Client: A phenylalanine on one of the target's strands, with a tryptophan nearby, marks this site on a GTP-binding protein from the Asgard group.

The target: MPKVKKVSIMGLPGVGKSTLIKMLTGQNIPYDYVPTVALDFADAQIGEYKVSLWDLGGQDQFRFMWDSFLPGTNTILLVTDSSRDGVQQTRELVRKYSNLNGTKLLVIANKQDLPDSLSPSEVESITGVETHGLVAVDSNSRQTLFKILEHQFSS

The starting minibinder: EKYDIYLEARPIGPNKFLLHILFINKETKEEKTAEGRISKSQESVIELIEWAQDYLGIKKIKKVIKN

Structure prediction before any mutation:
């Protein structure tokens, strides 16, 4: 049987994880004004791969459970709002999670349409992790994200 | 693992389930709870739970699916 690829999505509150999830699933996931959701699961089909998406709640009260739910993750997508403060906090998360054996870590630099956002290259330089930019939900951004993930799955 | 973890999924619509999570600290027995959502078919929810038992070591599941 083909194996399901587990992708864990992490990030501080307000970074725009819902935009990324909409791109991956093709579904209108409700806007995240509800702060009580600790964990969301969804399915996506990305190329030939069946993907299980694990959206880990970013609120401080939910971070205690992240380590319990990360085992088995092929790829972590760590989302930042590309603000200077947000990227510094992302670097702290990179330090904590960069040593998970067998798990790949990518940074997603969201909100690239905002004038004060750090570029993907600047985010990558600060965090030390391969970084890809996102702007808005559109077909080109979705195709780019799919290719990035397919590469992680085949490696 | 610091916690014993219990999961319960209840259907709330087509391909939608509400997830209740209970964490019990193994040393202190302090309880914490959280809620989640599952946007998957019933078949996929069963696969998710089986996967979670195998990879996460979740040994106690009170309820997976309600009729």
């Amino acid at each position: 049987m083909p194996k399901v690829k587990k992708v864990s999505i992490m990030g501080l509150p307000g970074v725009g994880k819902s935009t990324l999830i909409k791109m991956l699933t093709g579904q209108n996931i409700p806007y995240d004004y509800v702060p009580t959701v600790a964990l969301d699961f969804a399915d996506a089909q990305i190329g030939e791969y069946k993907v299980s998406l694990w959206d880990l709640g970013g609120q401080d009260q939910f971070r205690f459970m992240w380590d319990s739910f990360l085992p088995g993750t092929n790829t972590i997508l760590l989302v930042t709002d590309s603000s200077r403060d947000g990227v510094q906090q992302t670097r702290e998360l990179v330090r904590k999670y960069s040593n998970l054996n067998g798990t790949k870590l990518l940074v997603i630099a969201n909100k690239q349409d905002l004038p004060d956002s750090l570029s993907p290259s600047e985010v990558e330089s600060i965090t030390g992790v391969e970084t890809h930019g996102l702007v808005a939900v559109d077909s080109n951004s979705r195709q780019t994200l799919f290719k990035i993930l397919e590469h992680q799955f085949s490696s | 693992e610091k916690y014993d973890i219990y999961l319960e999924a209840r259907p709330i619509g087509p391909n939608k389930f509400l997830l209740h999570i209970l964490f019990i600290n193994k040393e202190t027995k302090e309880e914490k709870t959280a809620e989640g959502r599952i946007s998957k078919s019933q078949e996929s929810v069963i696969e998710l739970i089986e996967w979670a038992q195998d990879y996460l070591g979740i040994k106690k599941i009170k309820k997976v699916i309600k009729n």

Consultant: That is target F41, beside which the binder's third strand pairs. All structures and binding effects here are computed, not measured. Each step is compared with the template, the best design so far.

Client: Binder L19, on the second strand, rests against target F41. Does L19->N reduce predicted binding?

Consultant: Yes, it reduces it, and no reliable pose emerges. A small polar amide probably makes a poor neighbor for the ring.

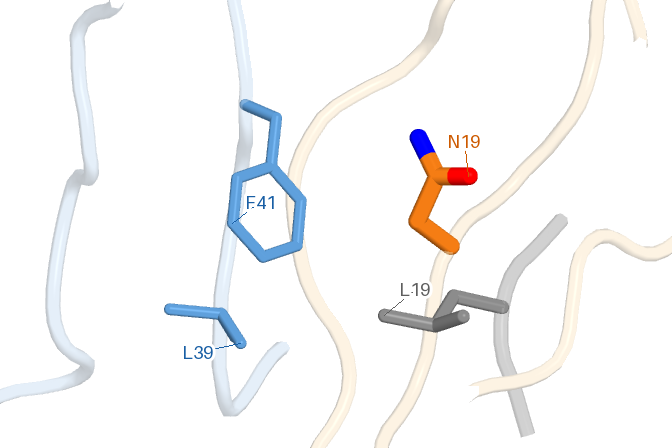
L19->N overlaid on the earlier pose near target L39 and F41, with the old side chain gray, the new one orange and target residues blue. Each close-up shows one of several predicted models, with close polar atoms joined by dashes; only those that persist from model to model count as bonds in the text.

Client: Binder E1 hydrogen-bonds to target S68. I'm curious whether E1->Q/L19->M, which also revisits that F41 contact, is predicted to hold the target more firmly.

Consultant: Yes, more firmly, so this becomes the template. Q1 keeps the bond and also leans on S68, while M19 stays against F41. Methionine preserves the greasy contact, but either substitution could explain the gain.

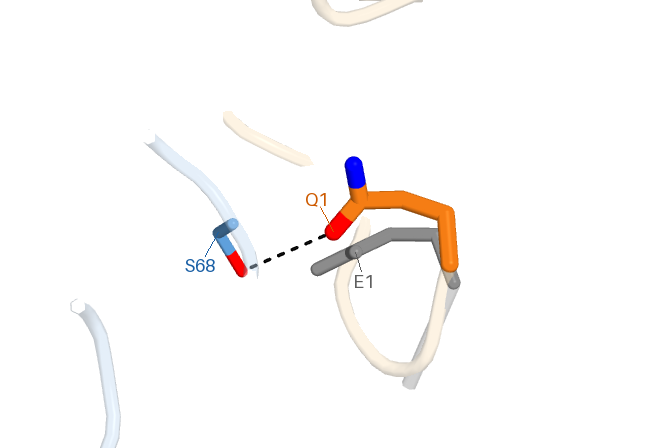
E1->Q beside target S68.

Client: Binder E47, in the helix, forms a salt bridge with target K50. What's the predicted outcome of E47->N?

Consultant: No meaningful shift, and the template stays. N47 has no lasting contact, and binder K40 loses its bond to the target A42 backbone. The salt bridge seems dispensable.

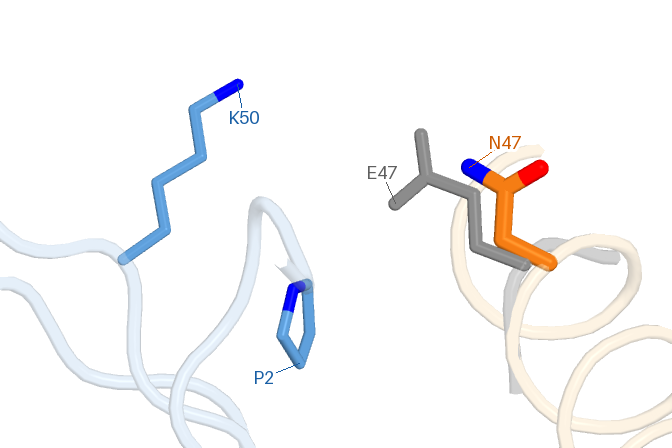
E47->N with target P2 and K50.

Client: Binder M19 and I38 both touch target F41. Is M19->Q/I38->Y a stronger or weaker binder in the model?

Consultant: Much weaker, with no dependable pose. Polarity at 19 may again be the trouble, or tyrosine may crowd F41; the pair leaves that open.

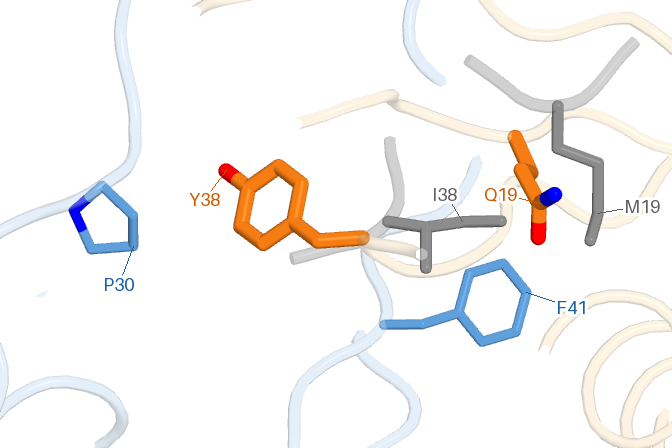
M19->Q/I38->Y overlaid on the earlier pose, with target P30 and F41.

Client: Binder W51, in the helix, lies against target K6, W54 and G72. Does W51->F reduce predicted binding?

Consultant: No, it increases it, and F51 is carried forward. It touches the same residues, so the contacts don't explain the gain. Perhaps the smaller ring fits more easily.

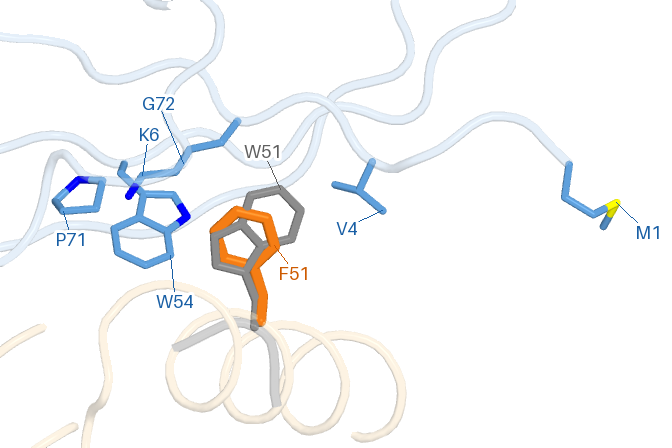
W51->F among target M1, V4, K6, W54, P71 and G72.

Client: Binder K29, on the third strand, has no regular target contact. Would K29->G leave the target bound more firmly in the model?

Consultant: No, just as firmly, so K29 stays. Glycine makes no contact either. Elsewhere, binder Q1 gains packing on target S68 and binder E35 loses a backbone bond to target L39, with no net effect.

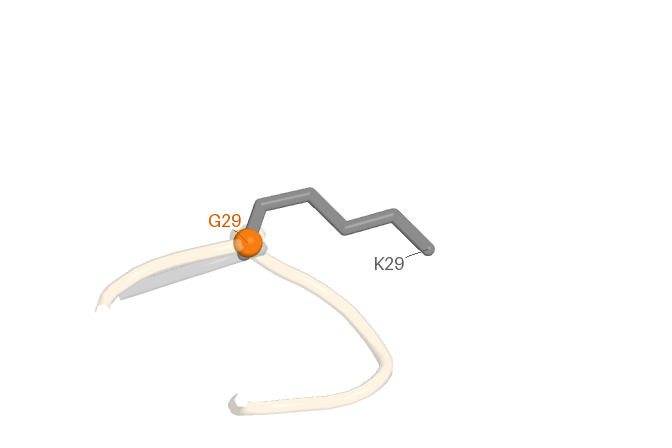
K29->G, with no target residue close enough to draw.

Client: Neither Q42 nor A52 in the binder's helix consistently touches the target. What's the predicted outcome of Q42->L/A52->M?

Consultant: A large improvement, giving a new template. M52 reaches target F41, W54 and F69, while L42 still makes no contact. Binder E35 also gains contacts with target T36 and V37. Methionine plausibly fills a gap among the aromatic rings, though its share isn't isolated.

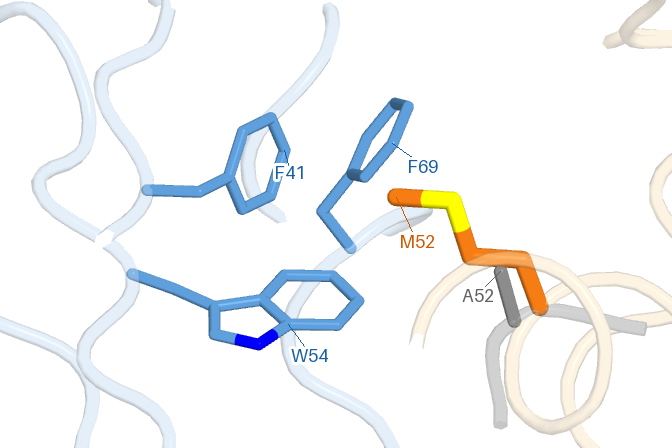
A52->M with target F41, W54 and F69.

Client: Binder S39 pairs backbone to backbone with target F41. Is S39->Y expected to bind more strongly or more weakly?

Consultant: More weakly. The pose moves, the pairing is lost, and Y39 only grazes target D40. Binder Y55 gains contacts, but binder M19 leaves F41. The ring seems too bulky where the strands meet.

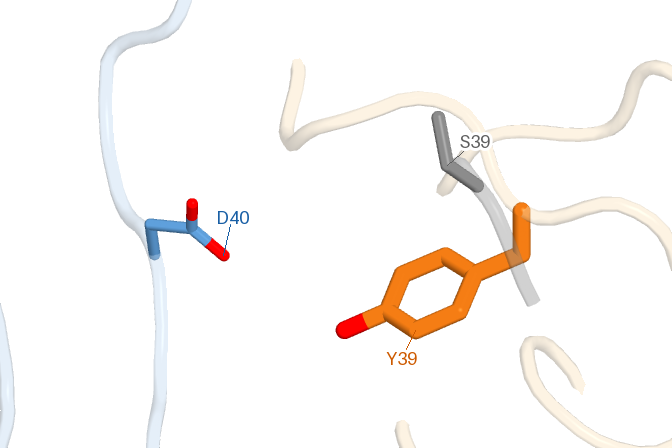
S39->Y near target D40, with the old binder overlaid on the new pose.

Client: Binder K40, in a loop, lies along target F41, A42 and D43, bonds to S52 and the A42 backbone, and forms a salt bridge with D43. Does K40->R reduce predicted binding?

Consultant: Yes, greatly. Arginine keeps the polar links but loses the F41 packing, and binder Y55 leaves target P71. Charge alone appears insufficient; lysine's slimmer shape may matter.

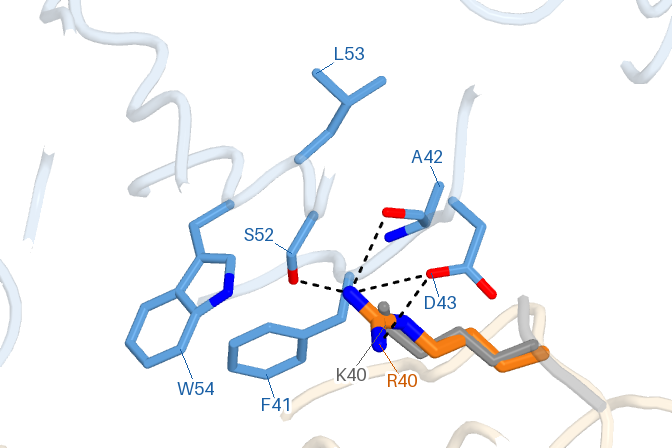
K40->R with target F41, A42, D43, S52, L53 and W54.

Client: Binder L56, in the helix, touches target W54, F69 and P71, and S39 pairs with target F41. Is S39->Y/L56->N predicted to hold the target more firmly?

Consultant: No, far less firmly. In a shifted pose, Y39 meets target Y31 instead of F41, and N56 bonds to target K6 but loses P71. The drop exceeds that of S39->Y alone, suggesting an amide suits this hydrophobic patch poorly.

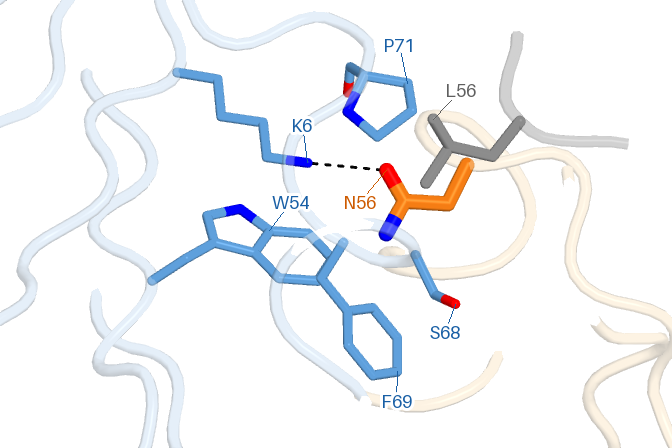
L56->N with target K6, W54, S68, F69 and P71.

Client: Binder Q1 bonds to target S68. Binder R37 pairs with the target backbone at L39 and F41, bonds to the D32 backbone, touches V37 and forms a salt bridge with D40. What's the predicted outcome of Q1->M/R37->E?

Consultant: A large reduction, without a credible pose. Glutamate would bring negative charge toward D40, a likely cause, although Q1->M may contribute.

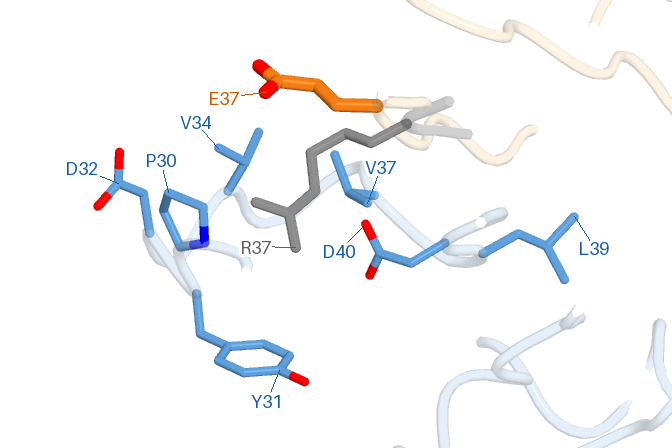
R37->E overlaid on the earlier pose, with target P30, Y31, D32, V34, V37, L39 and D40.

Client: Binder S44, in the helix, bonds to target D43, and S39 pairs with target F41. Is S39->T/S44->N stronger or weaker in the model?

Consultant: Stronger, and it becomes the template. T39 keeps the pairing, while N44 bonds to target D43 and K50 and packs against D43. Threonine suits strands and asparagine reaches farther than serine, so either could help.

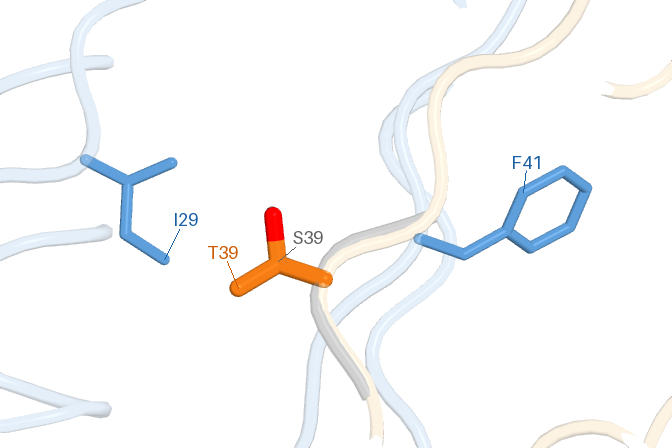
S39->T with target I29 and F41.

Client: Binder T39 now pairs with target F41, and binder Y55 rests on target P71 and G72. Does T39->Y/Y55->H reduce predicted binding?

Consultant: Yes, sharply, and no convincing pose remains. Tyrosine at 39 already looked disruptive, so histidine's own effect is unclear.

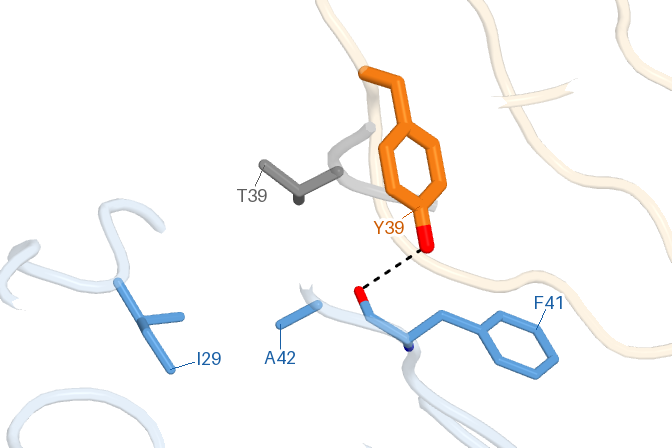
T39->Y with target I29, F41 and A42.

Client: Binder R37 and K40 form salt bridges with target D40 and D43 respectively, and R37 now touches target Y31 too. Would R37->W/K40->E give a firmer predicted hold?

Consultant: No, a far looser one, with the pose uncertain. Both positive charges go, and glutamate would face D43. That probably defeats the charge matching, though the two effects can't be separated.

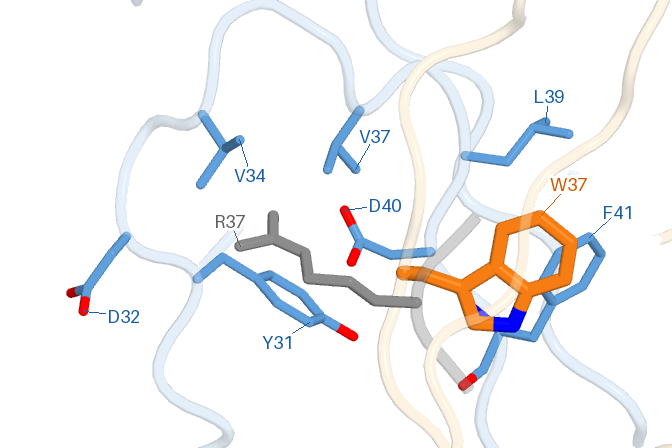
R37->W overlaid on the earlier pose, with target Y31, D32, V34, V37, L39, D40 and F41.

Client: Binder L56 presently touches target W54 and P71, and T39 pairs with target F41. What's the predicted outcome of T39->Y/L56->N?

Consultant: A large reduction, with no trustworthy pose. As on the earlier template, bulk at the strand junction and polarity on a greasy patch seem a poor combination.

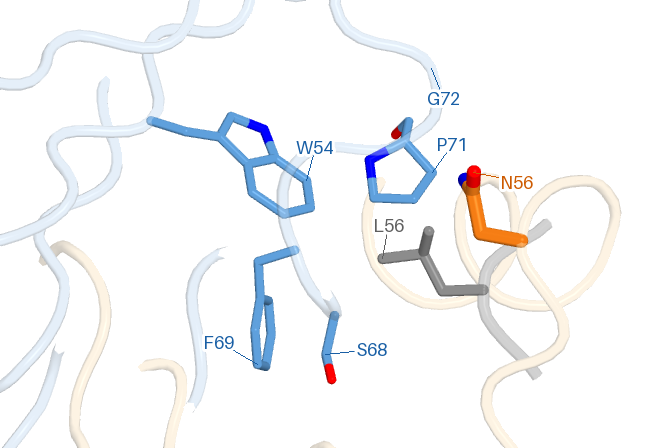
L56->N overlaid on the earlier pose, with target W54, S68, F69, P71 and G72.

Client: Binder Q1 bonds to target S68, and T39 to the target F41 backbone. Is Q1->P/T39->Y predicted to be stronger or weaker?

Consultant: Much weaker. P1 loses S68, and Y39 merely brushes target D40. The binder shifts, its M19 leaving F41 and its R37 unpairing from target L39. Tyrosine again seems to unseat the strand.

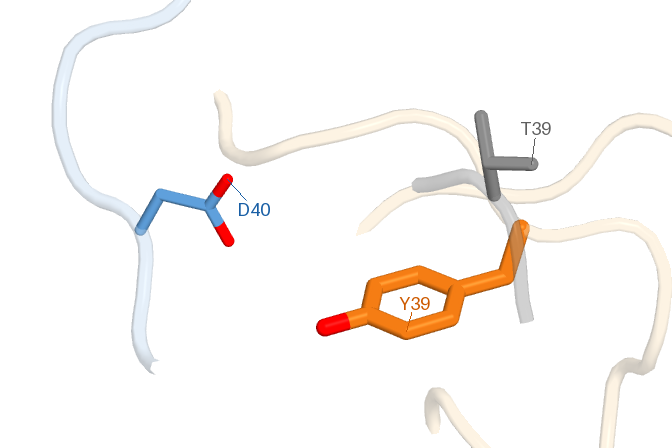
T39->Y near target D40, with the old binder overlaid on the new pose.

Client: Does Q1->P alone, replacing that same partner of target S68, reduce predicted binding?

Consultant: No, binding holds, and the template stays. Proline makes no steady contact, so the S68 bond appears optional. That points to tyrosine as the main cause of the previous step's loss.

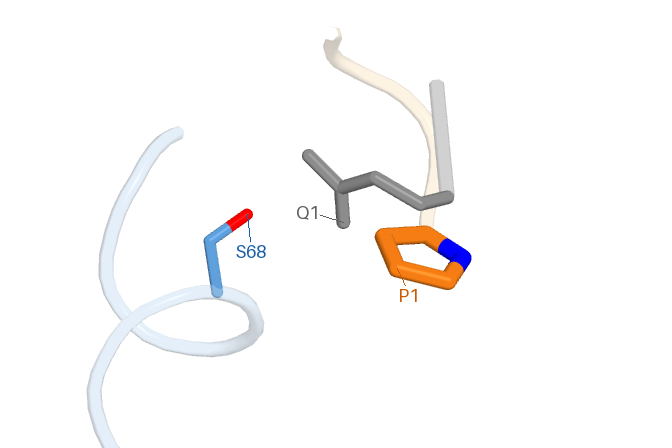
Q1->P beside target S68.

Client: Which design comes out best, and what does this target want?

Consultant: The best carries E1->Q/L19->M/S39->T/Q42->L/S44->N/W51->F/A52->M. It is predicted to bind far better than the start, with a confidently modelled interface.

Its sequence: QKYDIYLEARPIGPNKFLMHILFINKETKEEKTAEGRITKSLENVIELIEFMQDYLGIKKIKKVIKN

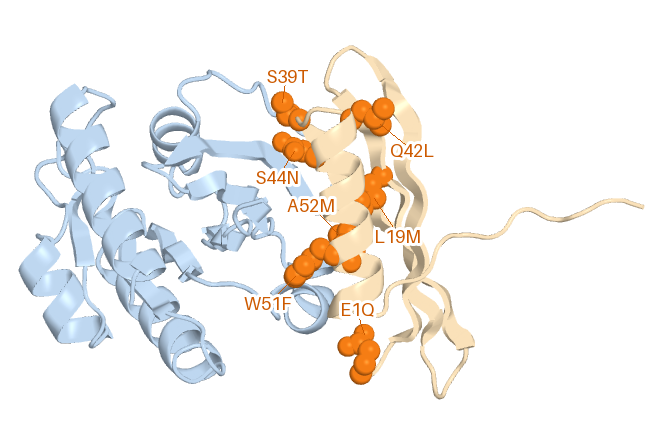
The final complex, with the target pale blue, the binder pale orange and side chains that differ from the start as orange spheres.

Consultant: The predictions favor hydrophobic cover over target F41, W54, F69 and P71, supplied by binder M19, I38, L48, M52 and L56, with phenylalanine preferred to tryptophan at 51. Binder Y3 and F23 cover target F64, though neither is varied here.

They also favor intact strand pairing through binder 35, 37 and 39, with small serine or threonine at 39. Binder R37 and K40 match target D40 and D43, and N44 links D43 and K50. Binder positions 1, 29 and 47 look tolerant.

The predictions disfavor tyrosine at 39, polar amides at 19 and probably 56, and even arginine at 40. Acidic residues at 37 or 40 also look unfavorable, although that evidence comes only from paired substitutions.